Reshaping a nanobody against phage tail protein E

The starting design was a nanobody seated against a largely helical surface of phage tail protein E from Pasteurellaceae.

Target sequence: MSDVIVALYFPIQDGEGKTITELKIRRPKAKDIRKMKGSTDIEQSISLLSIVTGLVPEDLDELDIADFKRAAEVVEKMQKGKLN

Starting nanobody: EVQLVESGGGLVQPGGSLRLSCAASGFDFSAHPMSWVRQAPGKGLEWIGRINIRGGTIYNPSLKSLVTISRDNSKNTLYLQMNSLRAEDTATYYCARNLYLFGLFNPGSLDGLDYWGQGTTVTVSS

Computed backbone of the complex, before any changes:
């Protein structure tokens, strides 16, 4: 598996009060992009991250901006297809 | 084989309007953000704007009032509408595919433009 783990600097809570300390990000597929929702780039970024982590957008909305930027950059790098 | 083919360029008088088209093939157009970039004679590349896969746009602030980017995913076509054209708008206009789905942190970056069309030339002259 080529999943990437992003350990959060600032853990978040899910809707049931469980602490989320990391994101496990799988590589996006074409079907994930088709399912991605939102009109703005930020909404679409949260939607795609939700799809590839399995977390609901509402939980991801609570991410510290530093952790969000790191997670978004992981997904961005996956879009490049770079191996090195 | 990704192909992007611009059309609609030509000679136009100052104050005129022009709509450029970019026909895309060889990839899933609906799954990629797209950008317009221009290059005036003897100048560097200037980013015009990008459009995400749902039609949301981000523009170069200096051009925002003069241009409109749209897309028709059913026709695999990207558009650039330009109004109130001036001599300084004389340039070769390129469409390009964005590798990056989001322009959150550097929307004007050319880094993610992985395929470019051949360009279409617009000349604004009286």
């Amino acid at each position: 598996m080529s999943d990437v783990i992003v350990a959060l600097y600032f853990p978040i809570q899910d809707g049931e009060g469980k602490t989320i300390t990391e994101l496990k990000i799988r590589r996006p597929k074409a079907k994930d992009i088709r399912k991605m929702k939102g009109s703005t780039d930020i909404e679409q970024s949260i939607s795609l991250l939700s799809i590839v982590t399995g977390l609901v957008p509402e939980d991801l909305d609570e991410l510290d901006i530093a952790d969000f930027k790191r997670a978004a950059e992981v997904v961005e790098k996956m879009q490049k297809g770079k191996l090195n | 084989e990704v192909q992007l083919v611009e059309s609609g360029g030509g000679l136009v008088q100052p104050g005129g309007s022009l709509r450029l088209s970019c026909a895309a093939s060889g990839f899933d157009f609906s799954a990629h953000p797209m950008s317009w970039v221009r290059q005036a004679p003897g100048k560097g590349l200037e980013w015009i704007g990008r459009i995400n896969i749902r039609g949301g746009t981000i523009y170069n602030p200096s051009l925002k009032s003069l241009v409109t980017i749209s897309r028709d995913n059913s026709k695999n076509t990207l558009y650039l509408q330009m109004n109130s054209l001036r001599a300084e708008d004389t340039a070769t206009y390129y469409c390009a595919r964005n590798l990056y789905l989001f322009g959150l942190f550097n929307p004007g970056s050319l880094d993610g433009l992985d395929y470019w069309g051949q360009g279409t030339t617009v000349t604004v002259s009286s």

Numbering runs sequentially along each chain, without an antibody scheme. All structures and binding effects here were computed, not measured, and may be mistaken.

The nanobody's CDR3 loop supplied most of the hydrophobic contact. Its Leu99 lay against target Gln79 and Lys80, Leu101 against target Met36 and Leu48, and Leu104 and Phe105 around target Phe68. In CDR2, Asn52 and Arg54 made hydrogen bonds. Binder Asp28, Arg50 and Asp111 formed salt bridges with target Arg34, Asp41 and Lys80, respectively. Each mutant was built on, and compared with, the best design so far: the working design.

1. Arg50→Tyr + Leu99→Pro + Tyr100→Arg left the binder's predicted hold far looser. No reliable bound arrangement emerged. Tyrosine could not reproduce Arg50's salt bridge to target Asp41, and proline may have distorted CDR3 beside target Gln79 and Lys80. The starting design stayed.

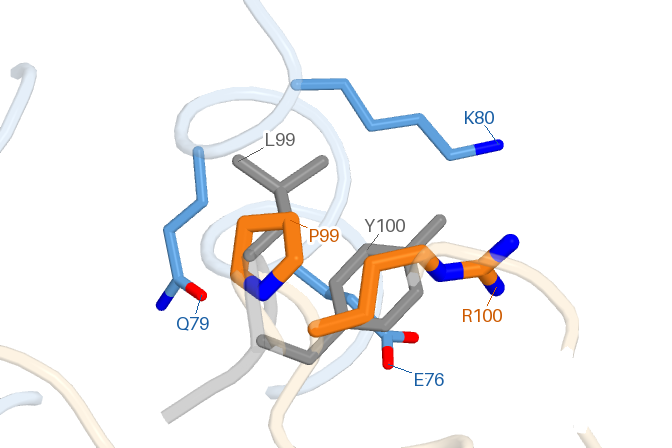
Tyr100→Arg and Leu99→Pro, overlaid on the earlier pose, with old side chains gray, new ones orange, and target Glu76, Gln79 and Lys80 blue. Only one of the repeated predictions is pictured each time, with dashes for its possible hydrogen bonds; the description keeps to bonds found in a majority of the models.

2. Here's what Tyr100→Leu + Phe102→Gly + Gly112→Ser did: it raised predicted affinity. Tyr100 had only grazed target Glu76 and Gln79, whereas leucine nestled against target Ile33 and Gln79 and made a backbone hydrogen bond to the latter. Ser112 added a hydrogen bond to target Glu76, while position 102 remained peripheral. Binder Ala31, Leu99 and Leu101 also gained contacts, suggesting that shedding the aromatic bulk let the binder settle closer. This became the working design.

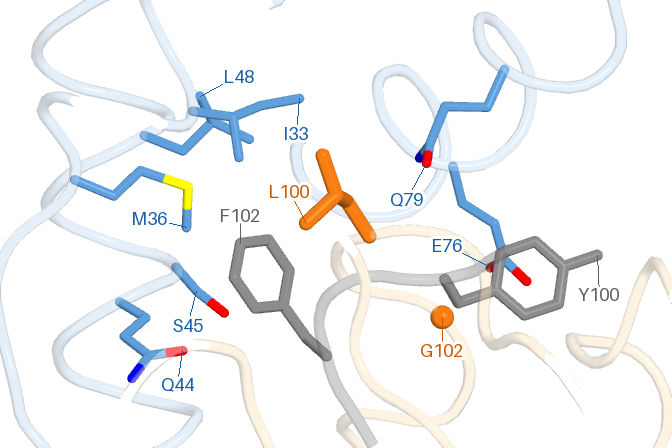
Tyr100→Leu and Phe102→Gly, with target residues including Ile33, Glu76 and Gln79.

3. Ala31→Leu + Asp111→Ser was a predicted gain for binding. The longer CDR1 side chain kept target Ile33 and reached Ala30. Asp111 by now only brushed target Lys80, so losing its charge probably cost little. Binder Arg54 gained a hydrogen bond to the backbone of target Arg34, though Leu100 lost its packing against target Gln79. Both substitutions were carried forward.

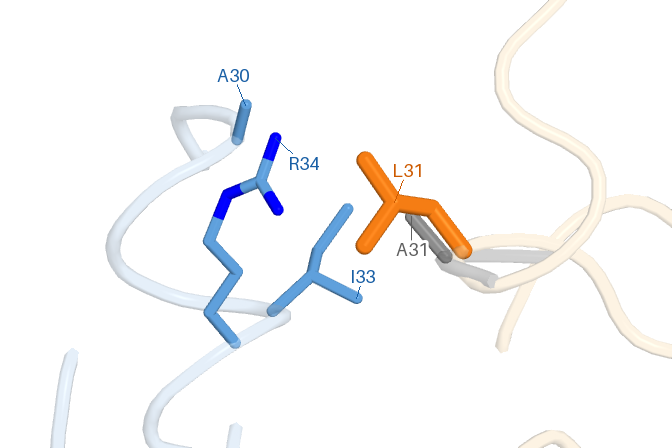
Ala31→Leu beside target Ala30, Ile33 and Arg34.

4. For Arg54→His + Leu100→Phe + Leu101→Ala + Gly103→Phe, the affinity prediction was a steep decline from the working design. The mutant could not be placed with confidence and was dropped. Leu101 had sat among target Ser45, Leu48, Ala72 and Val75, a mostly nonpolar patch that alanine would probably underfill, although the other substitutions may have contributed.

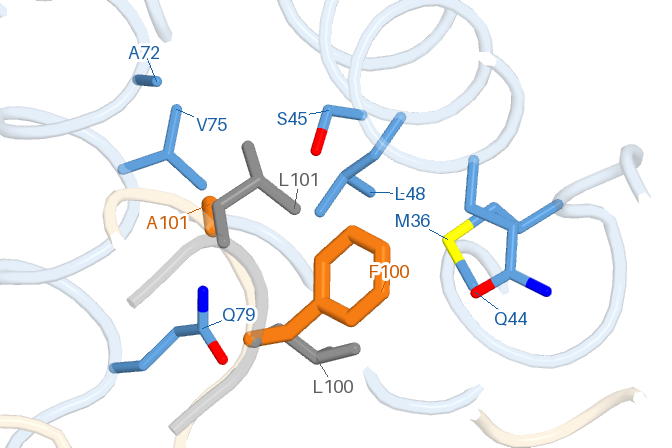
Leu100→Phe and Leu101→Ala, with target residues including Leu48, Ala72 and Val75.

5. Arg50→Gln + Asn52→Leu + Ile53→Ala left the modelled grip much weaker. With no dependable pose, the old contacts offered the only clues. Arg50 had paired with target Asp41, Ile53 had rested on target Met36, and Asn52 had hydrogen-bonded to target Asp41, Gln44 and the Ser39 backbone. A leucine side chain cannot make such bonds. Nothing was kept.

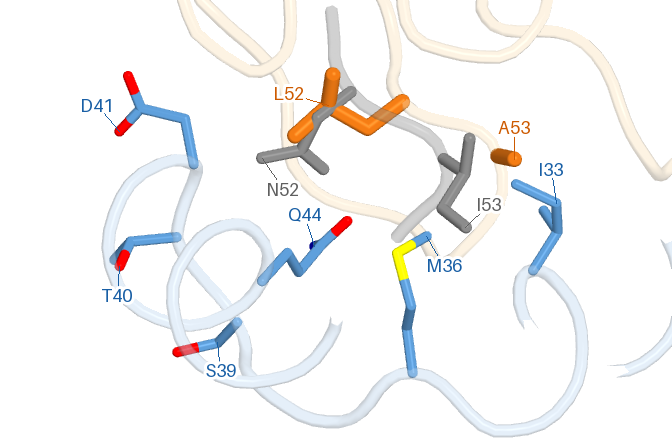
Asn52→Leu and Ile53→Ala near target Met36, Ser39, Asp41 and Gln44.

6. Gly56→Glu + Leu99→Pro + Leu101→His + Phe105→Tyr sharply lowered expected affinity. It gave no convincing complex and was discarded. Phe105 had lain against target Ile42, Ile65, Phe68 and Lys69. Added polarity there and at binder position 101 may have suited these greasy surfaces poorly, and proline may have strained the loop.

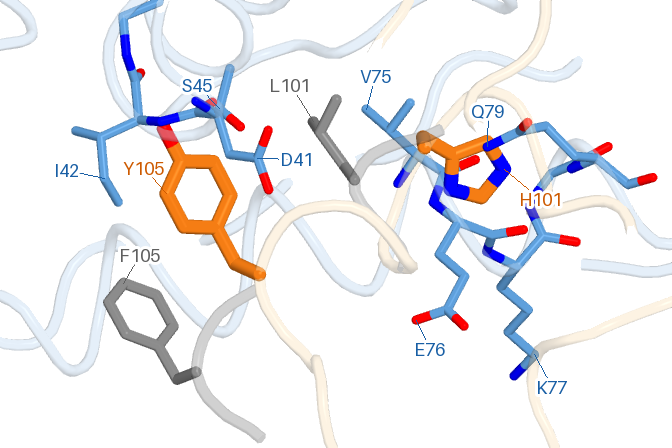
Leu101→His and Phe105→Tyr, overlaid on the earlier pose, near target Ile42, Ser45 and Val75.

7. Arg54→Trp + Leu104→Thr + Ser112→Ala was a large predicted loss for binding. Its placement was uncertain. Tryptophan plausibly disrupted Arg54's hydrogen bonds to the target backbone at Arg34 and Met36, while threonine offered less hydrophobic surface for target Ile42 and Phe68. The working design stood.

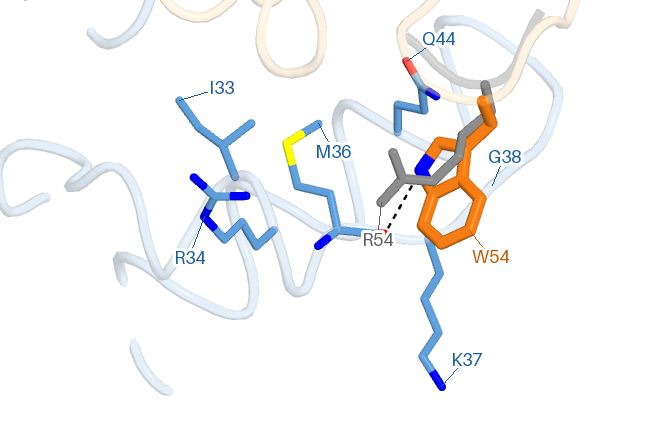
Arg54→Trp, with target residues including Arg34, Met36 and Lys37.

8. For His32→Tyr + Asn106→Asp, computed affinity showed no real departure from the working design. Neither position made lasting contact with the target before or after, which fit the result. The pair was not adopted here.

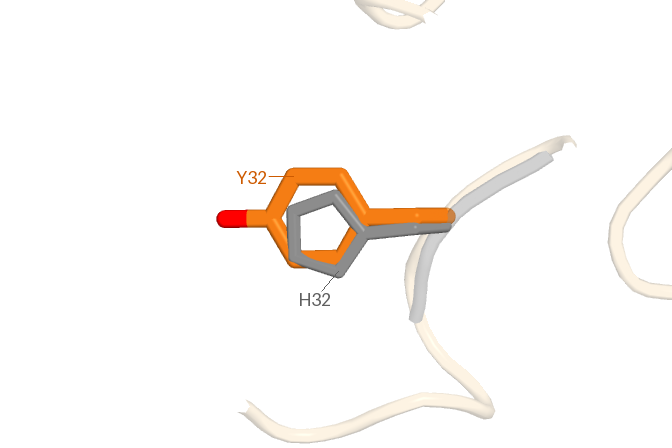
His32→Tyr, with no target residue near enough to draw.

9. Arg50→His + Asn52→Leu left the predicted hold far looser. No trustworthy pose was found, even with binder Ile53 intact. Histidine is shorter than arginine and mostly uncharged, and leucine is nonpolar, so together they probably dismantled the polar network around target Asp41. Both were rejected.

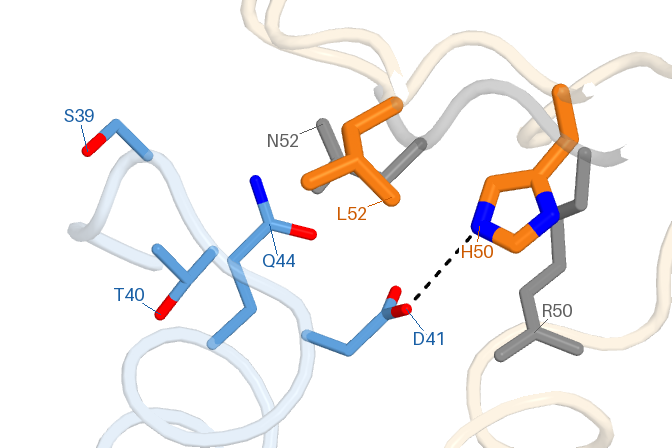
Asn52→Leu and Arg50→His beside target Ser39, Thr40, Asp41 and Gln44.

10. Here's what Leu101→His + Ser112→Asn did: it greatly lowered modelled affinity. Histidine still met target Ser45 and Leu48 and gained a backbone hydrogen bond to Gln79, but lost Ala72 and Val75. At target Glu76, binder Gly103 gained a backbone hydrogen bond, Leu99 lost its packing, and position 112 remained marginal. The new bonds apparently could not repay the lost packing, and the mutant was set aside.

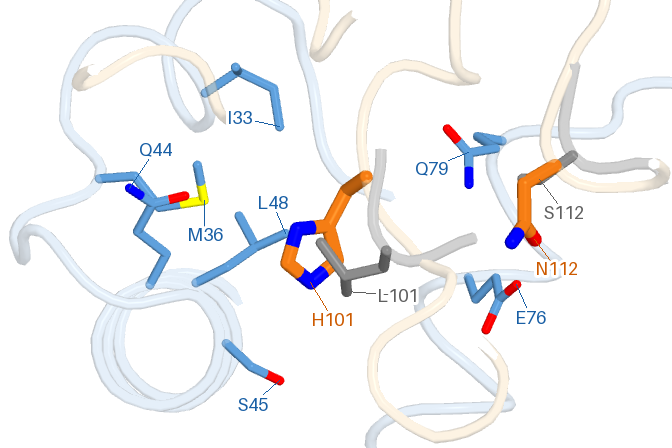
Leu101→His and Ser112→Asn near target Ser45, Leu48, Glu76 and Gln79, with the old binder overlaid on the new pose.

11. Asp28→Gln + Asn52→Glu was a heavy loss for predicted binding. No clear binding mode remained. Glutamine removed the charge that paired with target Arg34, and glutamate would put a negative charge near target Asp41, probably repelling it. Neither was kept.

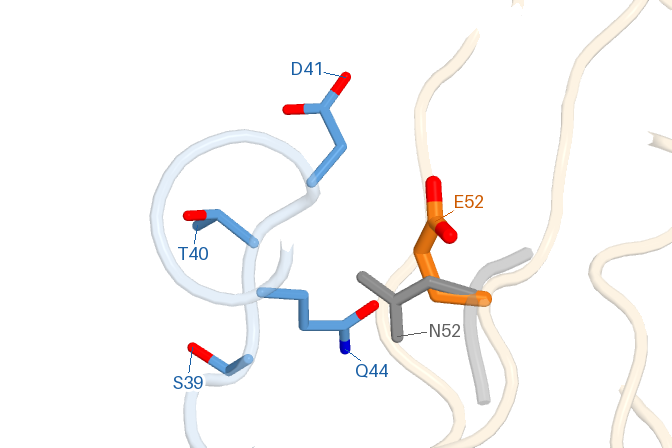
Asn52→Glu beside target Ser39, Thr40, Asp41 and Gln44.

12. For His32→Tyr + Ile58→Thr + Asn106→Asp + Leu113→Met, the affinity prediction was an improvement over the working design. The contacts did not explain it: position 58 only skimmed target Asp41 before and after, and the others never engaged steadily. Since the substitutions at 32 and 106 had been neutral in mutant 8, Thr58, Met113 or the combination presumably mattered. All four joined the working design.

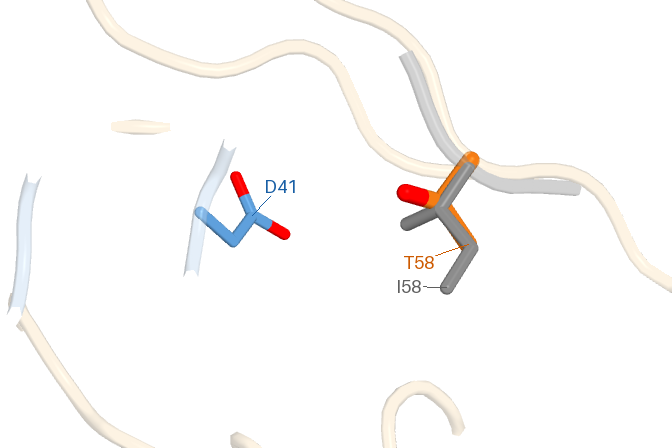
Ile58→Thr beside target Asp41.

13. Leu100→Phe + Leu101→Arg + Phe105→Met left the expected hold much looser. Arg101 formed a salt bridge with target Glu76 but abandoned the patch around Leu48, Leu49, Ala72 and Val75. Phe100 took over part of that patch while leaving target Ile33, and Met105 merely grazed target Lys69. Binder Arg54 also lost its bond to target Arg34. Lost packing likely outweighed the new charge pair, and the working design stayed.

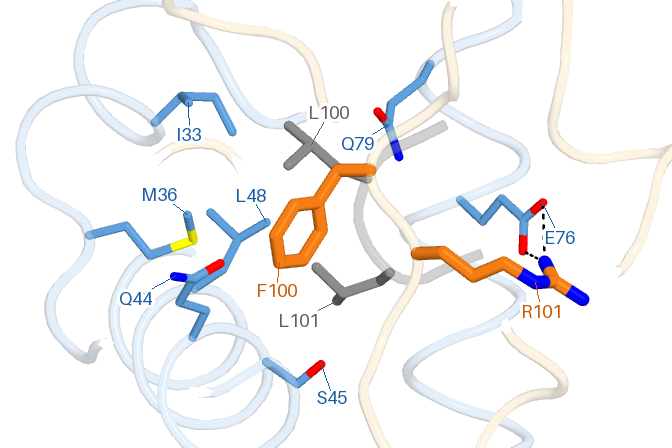
Leu100→Phe and Leu101→Arg, with target residues including Ile33, Leu48 and Glu76.

14. Leu101→Val + Gly102→Asp + Gly103→Ala + Ser112→Arg cut predicted affinity severely. Valine kept target Leu48 and Val75 and picked up Glu76 and Gln79, but no longer reached Ser45, Leu49 or Ala72. Arg112 made a salt bridge with target Glu76, yet binder Leu99, Leu100 and Phe105 each lost packing. Replacing the glycines may also have restricted the loop's shape. The mutant was dropped.

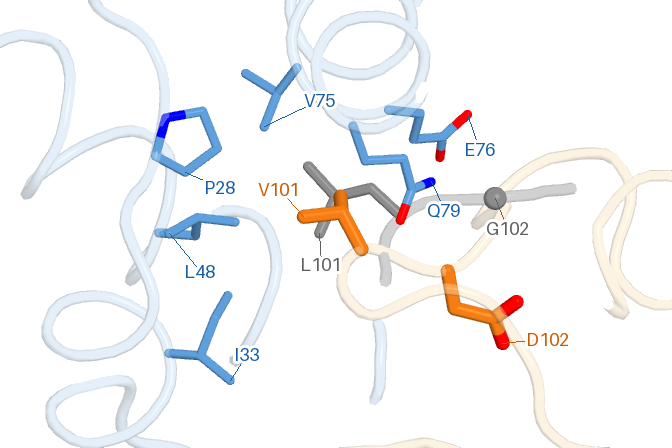
Leu101→Val and Gly102→Asp near target Leu48, Val75 and Glu76, with the old binder overlaid on the new pose.

15. Asp28→Thr + Leu31→Val + Asn52→Tyr was a major computed loss for binding. It yielded no reliable pose and was not retained. Threonine lacked the charge for target Arg34, valine had less reach toward target Ile33, and tyrosine was probably too bulky for Asn52's polar niche.

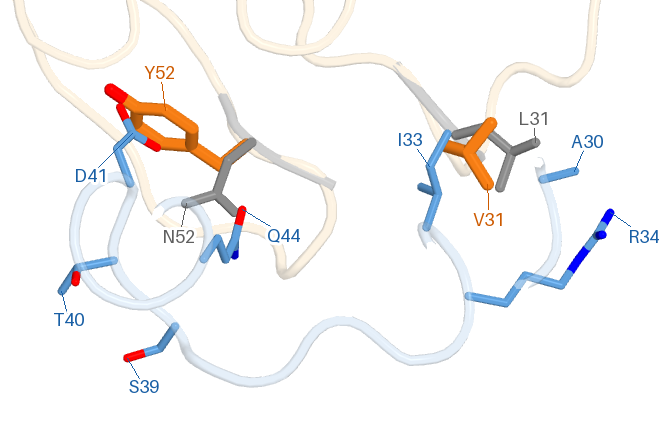
Asn52→Tyr and Leu31→Val, overlaid on the earlier pose, near target Ile33, Ser39, Asp41 and Gln44.

16. For Asp28→Leu + Leu31→Tyr + Arg54→Trp + Leu99→His, predicted affinity fell far below that of the working design. The complex was too uncertain to interpret. Losing Asp28's salt bridge to target Arg34, along with Arg54's bonds to the nearby target backbone, was one plausible cause. The working design was unchanged.

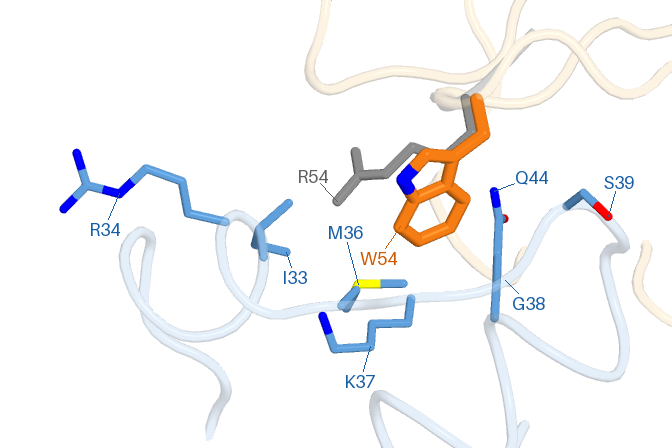
Arg54→Trp, with target residues including Arg34, Met36 and Ser39.

The best design overall was mutant 12: EVQLVESGGGLVQPGGSLRLSCAASGFDFSLYPMSWVRQAPGKGLEWIGRINIRGGTTYNPSLKSLVTISRDNSKNTLYLQMNSLRAEDTATYYCARNLLLGGLFDPGSLSSMDYWGQGTTVTVSS

It carried Ala31→Leu + His32→Tyr + Ile58→Thr + Tyr100→Leu + Phe102→Gly + Asn106→Asp + Asp111→Ser + Gly112→Ser + Leu113→Met. It was predicted to bind far better than the start, with moderate confidence in its interface.

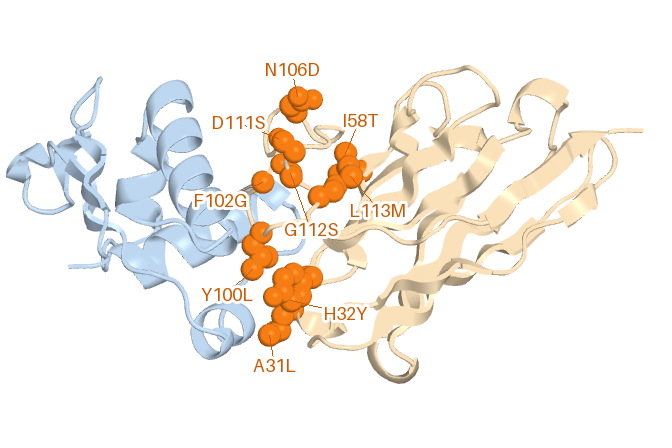
The final complex, with the target pale blue, the binder pale orange, and side chains that differ from the start as orange spheres.

For this target, the predictions favored a hydrophobic CDR3 paired with a largely polar CDR2. Leucines suited binder positions 31 and 100 on target Ile33, position 99 along target Glu76, Gln79 and Lys80, and position 101 among target Leu48, Leu49, Ala72 and Val75. Binder Leu104 and Phe105 covered target Ile42 and Phe68, and Ile53 covered target Met36.

The favored polar partners were an acid at binder position 28 for target Arg34, arginine at 50 and a compact amide at 52 for target Asp41, and arginine at 54 for the target backbone. Small residues fit elsewhere in CDR3, with glycines at 102 and 103 and hydrogen-bonding serines at 111 and 112.

Because substitutions always came in groups, these individual preferences remain inferences. Taken together, the predictions argued against disturbing the network around target Asp41, putting proline at binder position 99 or tryptophan at 54, making Leu101 shorter or polar, and trading hydrophobic packing for a salt bridge to target Glu76.